# Editing a minibinder against a ribbon-helix-helix protein

How does a binder grip a surface with so few large side chains? This site, on a ribbon-helix-helix domain-containing protein from Paracoccus, is rich in alanine, glycine and threonine. It offers exposed backbone, a modest hydrophobic patch and scattered charges to an 83-residue helical minibinder.

Target sequence: MTAPLKRSVAIEGHRTSVSLEDAFWRGLGAVAAAQGTTRAGLIALIDAGRPPEVGLATAIRLFVLDAAQRG

Starting binder: NMITEESIQFDMAENRETLAPLSLDEQIERARAYKRRHQDIVARLEGTPPEAGSARYHRRLYQMSLLMVIVYDRLERELEALQ

Co-folded model of the target and the binder:
């Protein structure tokens, strides 16, 4: 597990950034590829669906962990 | 919410990278299948108005799926040109 790095994506025409460890960034990419979408697309959906008390990076990590446990 | 050429090319690049290890025939099959998947999502969402509690998610899924139809249509055409 490496240190988190700042990742920049475009969501709804504006850029956002999230700090993610390489393993989570790669895991997000694998899920995106399997679903025929992109990391930017998945992050937009995760952001739209997350509870307001859960930060975006945390929501992404939970999403990737959940996907890995199912598969 | 705005589909731009920059966003199309950004997403095409990610998909070219993930598809690259597959054979040309497999890449074409995947692009066609993913295009159809997103076309179906678009059709479903156009037939179902968003509920108040899910309007943001519905809008983002719709916008993403419209973009993905364009992306996979272009990828399919590029890949078919290599046959």
């Amino acid at each position: 597990m490496t240190a988190p790095l700042k990742r920049s994506v475009a969501i709804e025409g504006h850029r956002t950034s999230v700090s993610l460890e390489d393993a989570f960034w790669r895991g997000l990419g694998a899920v995106a590829a399997a679903q025929g979408t992109t990391r930017a697309g998945l992050i937009a959906l995760i952001d739209a669906g997350r509870p307001p008390e859960v930060g975006l990076a945390t929501a992404i990590r939970l999403f990737v962990l959940d996907a890995a446990q199912r598969g | 919410n705005m589909i731009t050429e920059e966003s199309i090319q950004f997403d095409m690049a990610e998909n070219r990278e993930t598809l690259a290890p597959l054979s040309l025939d497999e890449q074409i099959e995947r692009a066609r299948a993913y295009k159809r998947r997103h076309q179906d999502i678009v059709a479903r969402l156009e037939g179902t108005p968003p509920e108040a509690g899910s309007a943001r998610y519905h809008r983002r899924l719709y916008q993403m799926s419209l973009l993905m139809v364009i992306v996979y249509d272009r990828l399919e055409r590029e890949l078919e040109a290599l046959q």

All structures here are computed, and each edit's effect is inferred from the predicted interface rather than measured. Each round tests an edit on the working design, the best so far, and only improvements carry forward. Edited residues always belong to the binder.

## Round 1: Leu61 to Phe

Leu61, in helix 3, rests against target Leu45. In which direction does Phe push predicted binding?

Downward. The variant has no reliable docked position, perhaps because a rigid ring fits poorly where leucine sits.

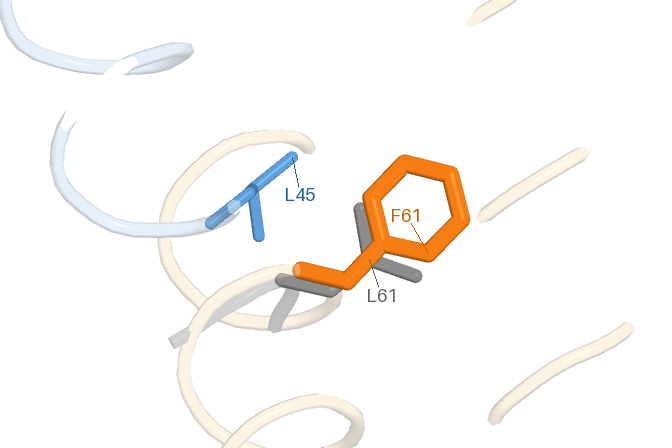
Leu61 to Phe beside target Leu45, with the old side chain gray, the new one orange and target residues blue. Only one of the repeated predictions is pictured each time, with dashes for its possible hydrogen bonds; the text counts only contacts that most of the models share.

## Round 2: Glu14 to Asp

Glu14, in helix 1, touches target Thr38, hydrogen-bonds to the backbone of Arg39 and forms a salt bridge with its side chain. Does Asp undermine the modelled binding?

Yes, severely, and the docking becomes uncertain. Asp keeps the charge but is one carbon shorter, so reach probably matters.

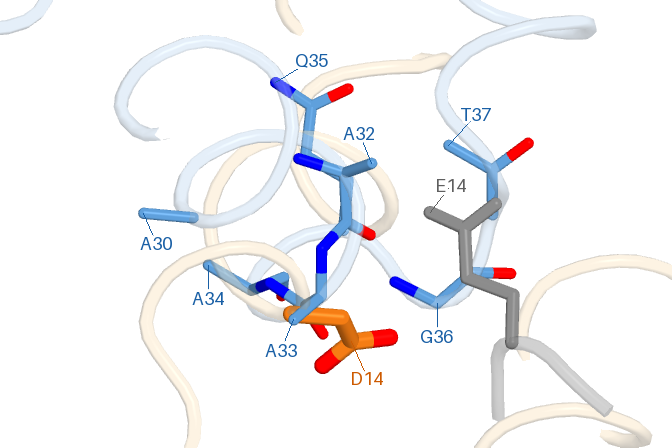
Glu14 to Asp, overlaid on the earlier pose, near target Ala33, Gln35, Gly36 and Thr37.

## Round 3: Asp11 to Phe

Asp11, in helix 1, lies against target Thr38 and hydrogen-bonds to it. True or false: Phe strengthens predicted binding?

False; it gets much weaker, with no convincing complex. Phe cannot make that bond and may crowd this polar spot.

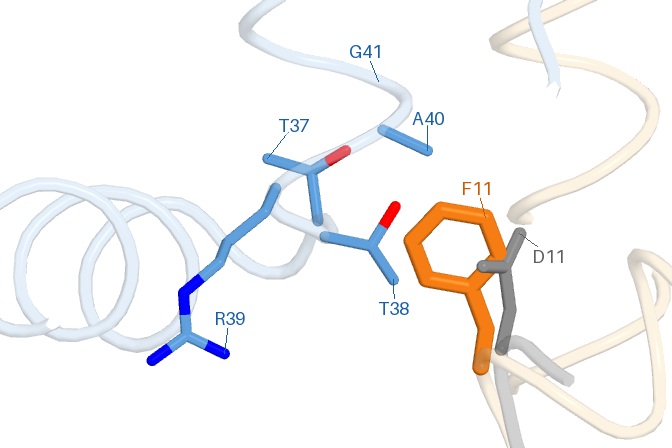
Asp11 to Phe, overlaid on the earlier pose, near target Thr37, Thr38 and Arg39.

## Round 4: Arg60 to Tyr

Arg60, in helix 3, forms salt bridges with target Glu12 and Asp47, hydrogen-bonds to the Ala44 backbone and leans on Glu12, Ala44 and Ala48. Does the Tyr variant retain, exceed or fall short of the working design's predicted binding?

It falls far short, and its placement is unresolved. A neutral ring presumably cannot replace a flexible cation between acids.

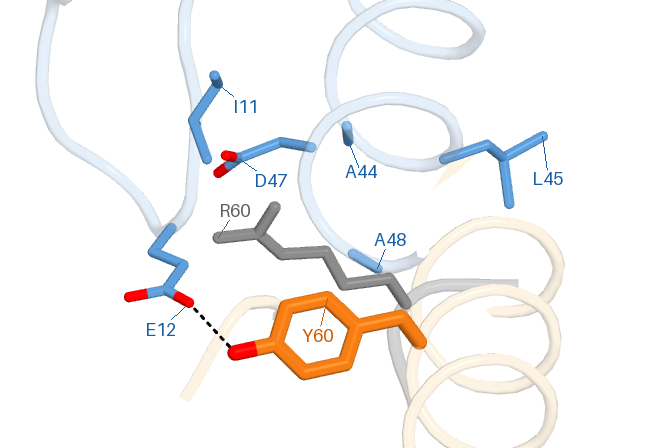
Arg60 to Tyr near target Glu12, Ala44, Asp47 and Ala48.

## Round 5: Arg60 to Asp

The same arginine, linking target Glu12 and Asp47, becomes Asp. Is this a stronger or a weaker candidate?

Much weaker, the prediction suggests, with no dependable binding mode. Asp is short, and its negative charge likely repels both acids.

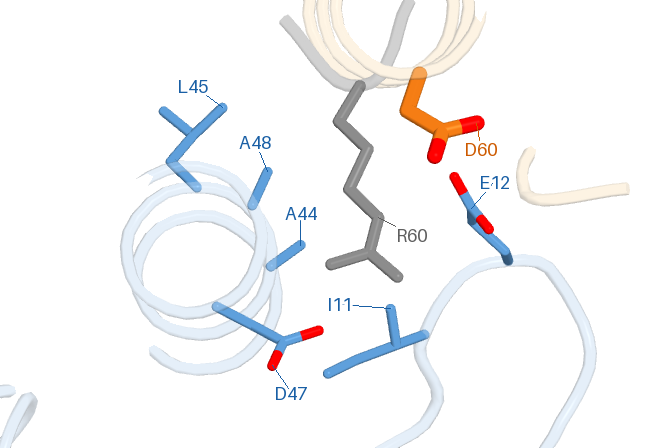
Arg60 to Asp, overlaid on the earlier pose, near target Glu12, Ala44 and Asp47.

## Round 6: Tyr34 to Asn

Tyr34, in helix 2, hydrogen-bonds to the backbone of target Ala33 and covers Gly36. Before ordering the Asn variant, should we expect binding to suffer?

No, the edit is predicted to help, and it joins the working design. Asn34 still touches Gly36 but gives up the Ala33 bond. The contacts do not explain the gain, though a smaller side chain may sit more easily against this loop.

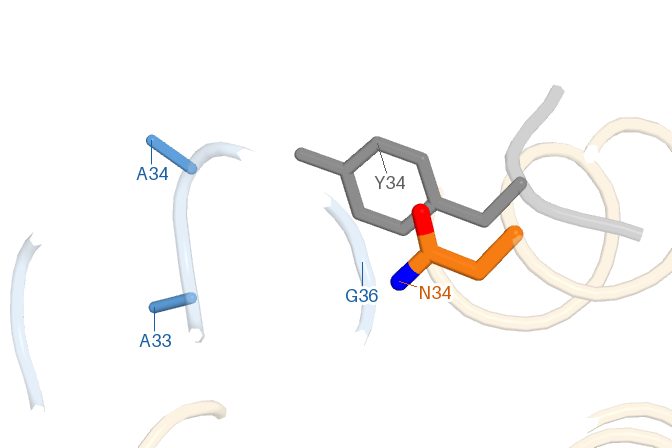
Tyr34 to Asn near target Ala33, Ala34 and Gly36.

## Round 7: Arg60 to Tyr

With Asn34 in place, Arg60 still pairs with target Glu12 and Asp47. Which way does Tyr move predicted binding now?

Steeply down, again without a trustworthy pose. The positive charge appears just as necessary in this background.

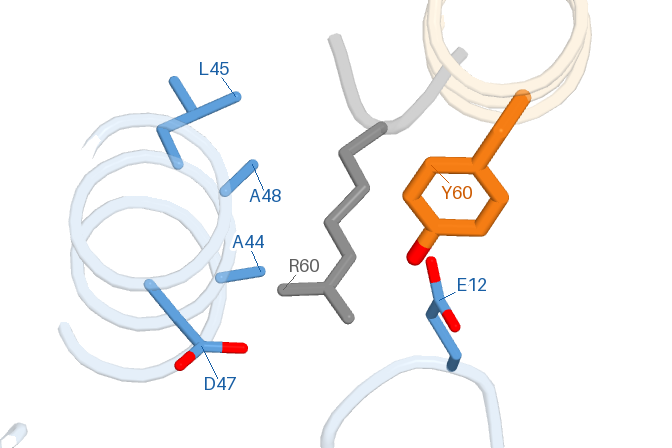
Arg60 to Tyr, overlaid on the earlier pose, near target Glu12, Ala44 and Asp47.

## Round 8: Asp40 to Asn

Asp40, in helix 2, has no lasting contact with the target. Does Asn undermine what the working design does well?

Yes, predicted binding drops sharply and the docking is ambiguous. The edit removes a charge with little change in shape, and no target contact accounts for the result.

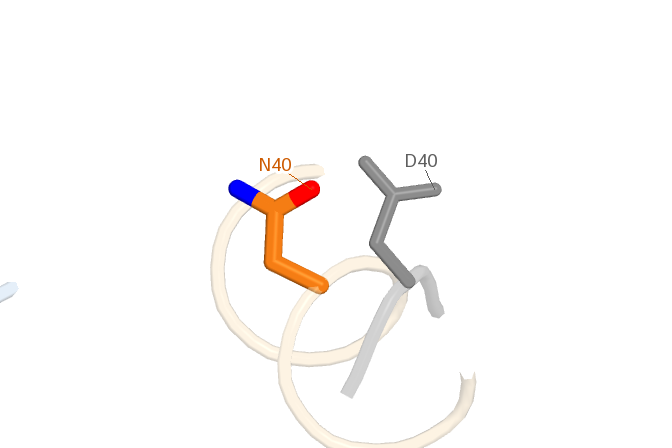
Asp40 to Asn, overlaid on the earlier pose, with no target residue close enough to draw.

## Round 9: Ile8 to Val

Ile8, in helix 1, also makes no consistent target contact. True or false: Val improves computed binding?

False; it is far weaker, and no clear arrangement emerges. Losing a carbon might loosen the binder's own packing, but the contacts offer no explanation.

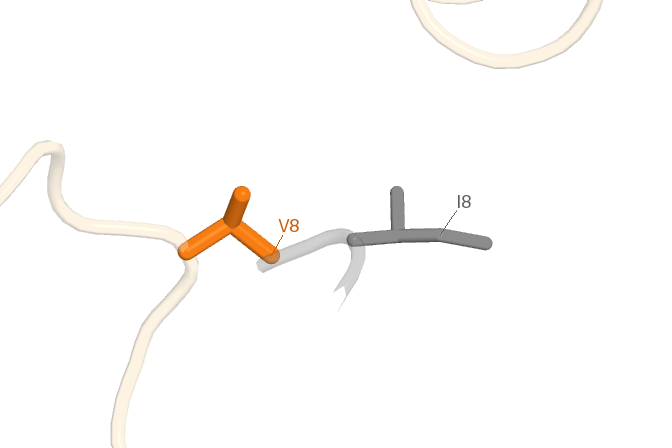
Ile8 to Val, overlaid on the earlier pose, with no target residue close enough to draw.

## Round 10: Phe10 to Ile

Phe10, in helix 1, only grazes target Ser8 and Ala40. Does the Ile variant match, surpass or trail the working design in predicted binding?

It trails badly and cannot be placed with confidence. Such faint contacts hardly explain this; the ring may help position helix 1.

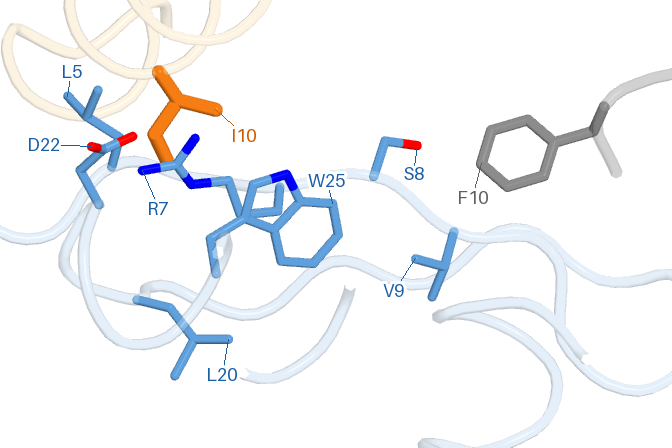
Phe10 to Ile, overlaid on the earlier pose, near target Leu5, Arg7, Ser8 and Val9.

## Round 11: Arg60 to Glu

Arg60 spans target Glu12 and Asp47 and bonds to the Ala44 backbone. Would Glu make a stronger or a weaker candidate?

A far weaker one in the model, with no settled pose. Tyr, Asp and Glu differ in shape but all lack positive charge, the likely common cause.

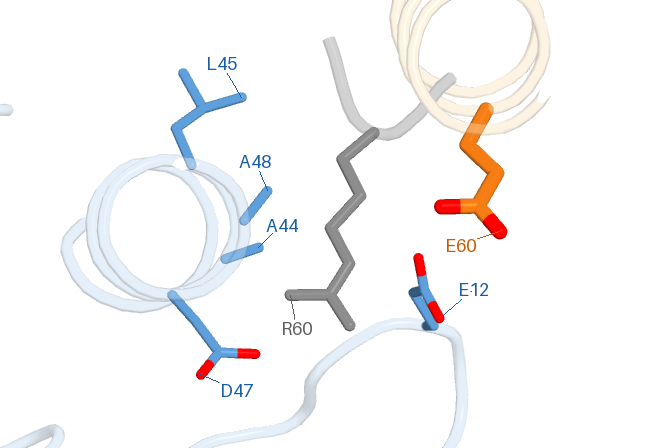
Arg60 to Glu, overlaid on the earlier pose, near target Glu12, Ala44 and Asp47.

## Round 12: Tyr72 to Gln

Tyr72, in helix 3, lies on target Gly36 and hydrogen-bonds to the backbone of Gly36 and Thr37. Before the Gln variant goes on an order sheet, is it expected to hurt binding?

No, predicted binding improves greatly, and the edit is kept. Gln72 retains only the Gly36 bond, while binder His38 gains one to the backbone of target Gln35. Removing the ring may let this loop settle better against helix 2.

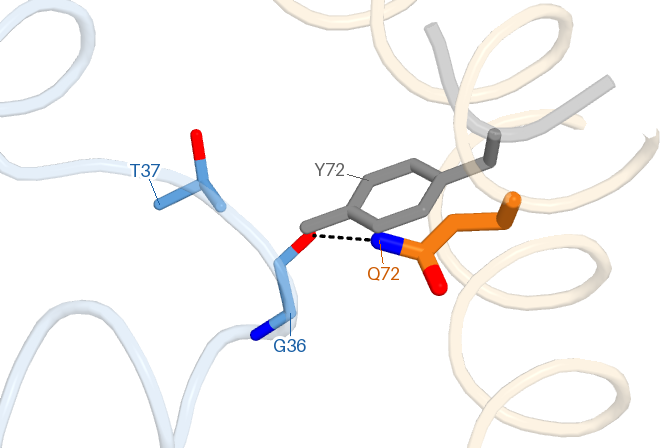
Tyr72 to Gln near target Gly36 and Thr37.

## Round 13: Asp40 to Asn

The working design now carries Asn34 and Gln72, and Asp40 still has no regular target partner. In which direction does Asn push predicted binding?

Upward, so it carries forward. Asn40 makes no stable contact either, leaving the gain unexplained. The background differs from round 8 only at position 72, so the effect may depend on context or reflect variability in the prediction.

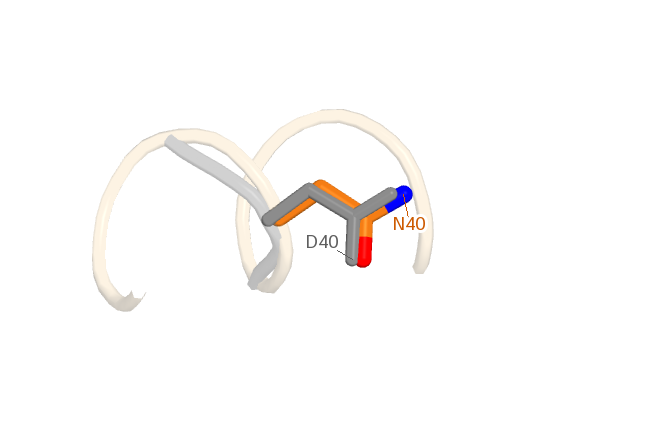
Asp40 to Asn, with no target residue close enough to draw.

## Round 14: Leu61 to Ile

Leu61 continues to press against target Leu45. Does its isomer Ile undermine the modelled binding?

Yes, greatly. Ile61 still meets Leu45, but binder Asn15 and Arg56 lose their hydrogen bonds to the backbone of target Thr37 and Asp47, respectively. Branching nearer the backbone may shift the helix. Together with Phe, this suggests that leucine's shape matters beyond its hydrophobicity.

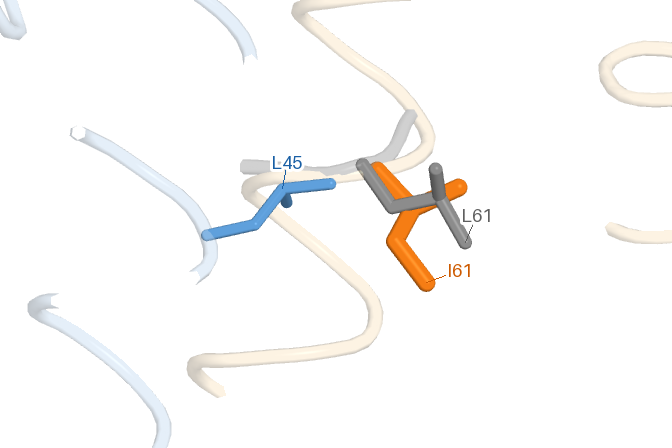
Leu61 to Ile beside target Leu45.

## Round 15: Glu14 to Asp

Glu14 still touches target Thr38 and holds Arg39 by backbone and side chain. True or false: Asp strengthens predicted binding in this background?

False; it weakens greatly, and the pose is again doubtful. The shorter acid probably cannot engage Arg39 in the same way.

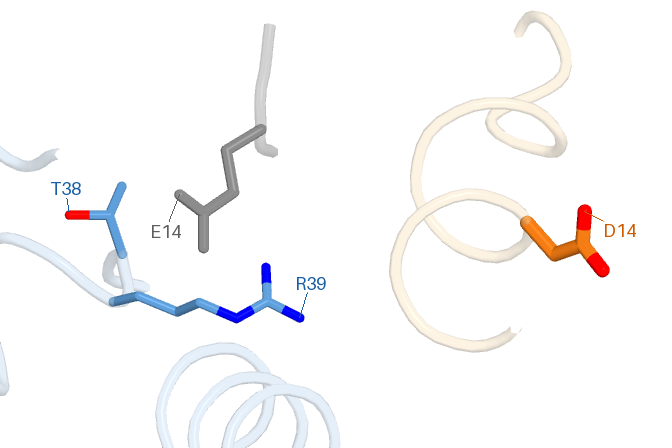
Glu14 to Asp, overlaid on the earlier pose, near target Thr38 and Arg39.

## Round 16: His38 to Asn

His38, in helix 2, hydrogen-bonds to the backbone of target Gln35 and Gly36. Does the Asn variant retain, exceed or fall short of the current computed binding?

It falls well short, with no credible docking. Asn can donate hydrogen bonds too, but likely lacks the ring's reach and geometry.

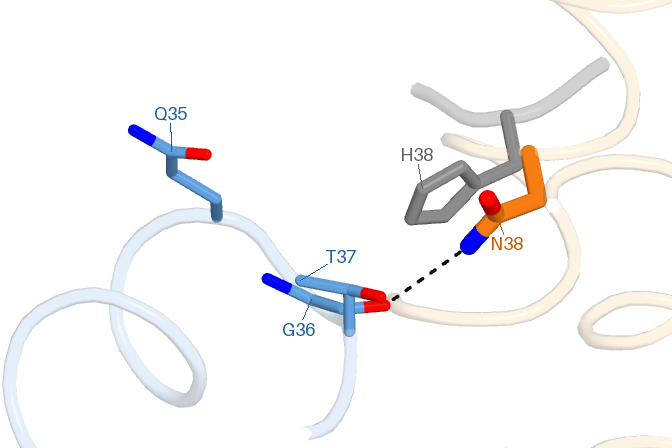
His38 to Asn near target Gln35, Gly36 and Thr37.

## Round 17: Arg37 to Leu

Arg37, in helix 2, lies along target Gln35 and hydrogen-bonds to its backbone. Is the Leu variant a stronger or a weaker candidate?

Much weaker, by prediction. Leu37 merely brushes Gln35. Binder Asp11 regains a hydrogen bond to target Thr38, but Asn15, His38 and Arg56 lose theirs to the backbone of target Thr37, Gln35 and Asp47, respectively. Arginine's long, polar side chain seems to steady the wider interface.

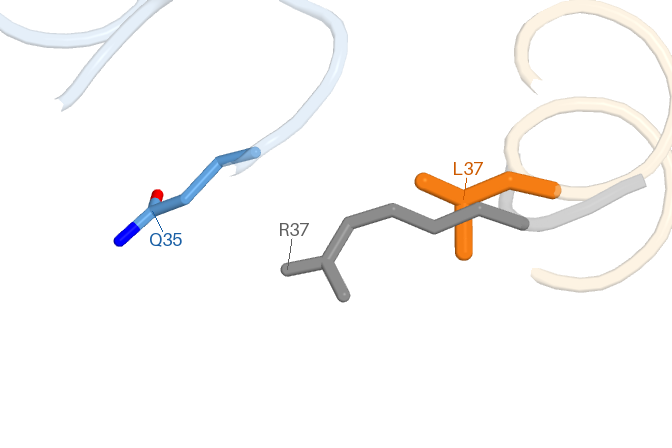
Arg37 to Leu beside target Gln35.

## Round 18: Thr18 to Val

Thr18, in helix 1, sits against target Ala33. If we ordered the Val variant, should we expect it to bind less well?

No, the edit is predicted to be essentially neutral, and the working design keeps Thr. The similarly shaped Val18 also touches Ala33, suggesting that the hydroxyl contributes little.

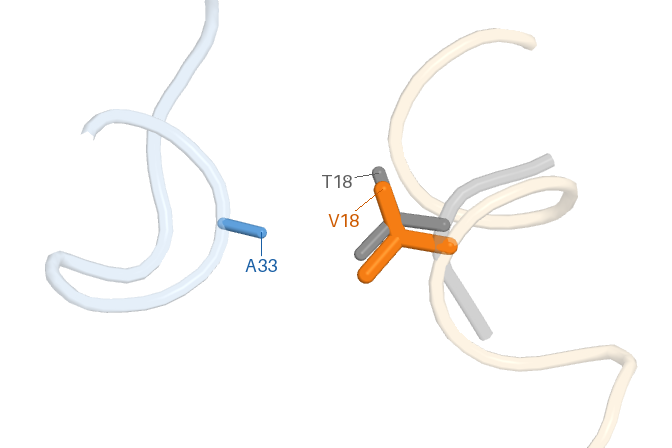
Thr18 to Val beside target Ala33.

## Round 19: Met64 to Phe

Met64, in helix 3, nestles against target Thr37, Gly41 and Leu45. Which way does Phe push predicted binding?

Far downward, leaving the complex poorly defined. Flexible methionine can follow the shallow surface over Gly41, where a stiff ring probably cannot.

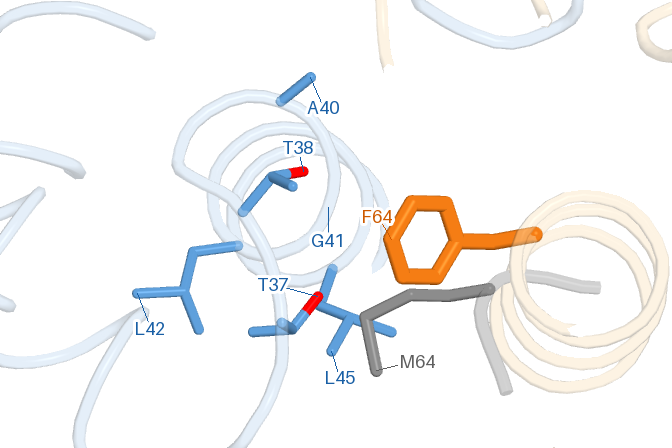
Met64 to Phe near target Thr37, Gly41 and Leu45.

## The resulting design

The best design combines Tyr34 to Asn, Tyr72 to Gln and Asp40 to Asn. Its predicted binding is far better than the starting binder's, and its interface is modelled with confidence.

Final binder: NMITEESIQFDMAENRETLAPLSLDEQIERARANKRRHQNIVARLEGTPPEAGSARYHRRLYQMSLLMVIVQDRLERELEALQ

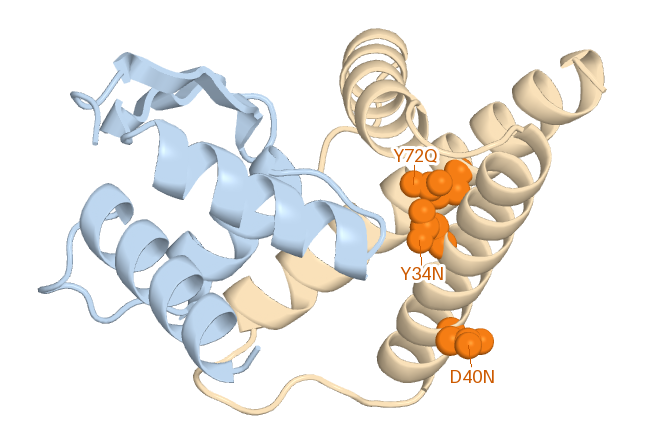
The whole final complex, with the target pale blue, the binder pale orange and the side chains that differ from the start as orange spheres.

## What this target wants

The predictions favor matched charges with enough reach: binder Arg60 between target Glu12 and Asp47, and binder Glu14 at target Arg39. Binder Arg56 and Arg59 add salt bridges to Asp47 and Glu12, though neither was varied.

Along the target backbone from Gln35 to Thr37, they favor hydrogen-bond donors: binder Arg37, His38 and Gln72, joined by the untested Asn15. Beside target Gly36, amides at binder positions 34 and 72 do better than tyrosines. Over target Gly41 and Leu45, the preference is for binder Met64 and Leu61, while position 18 accepts Thr or Val.

The models argue against losing the positive charge at 60, shortening Glu14, replacing Arg37 with Leu or His38 with Asn, and placing Phe at 11, 61 or 64. Even the mild swaps Leu61 to Ile, Ile8 to Val and Phe10 to Ile are costly. Asn40 is favored only in the design that already has Gln72, so it is best treated as tentative.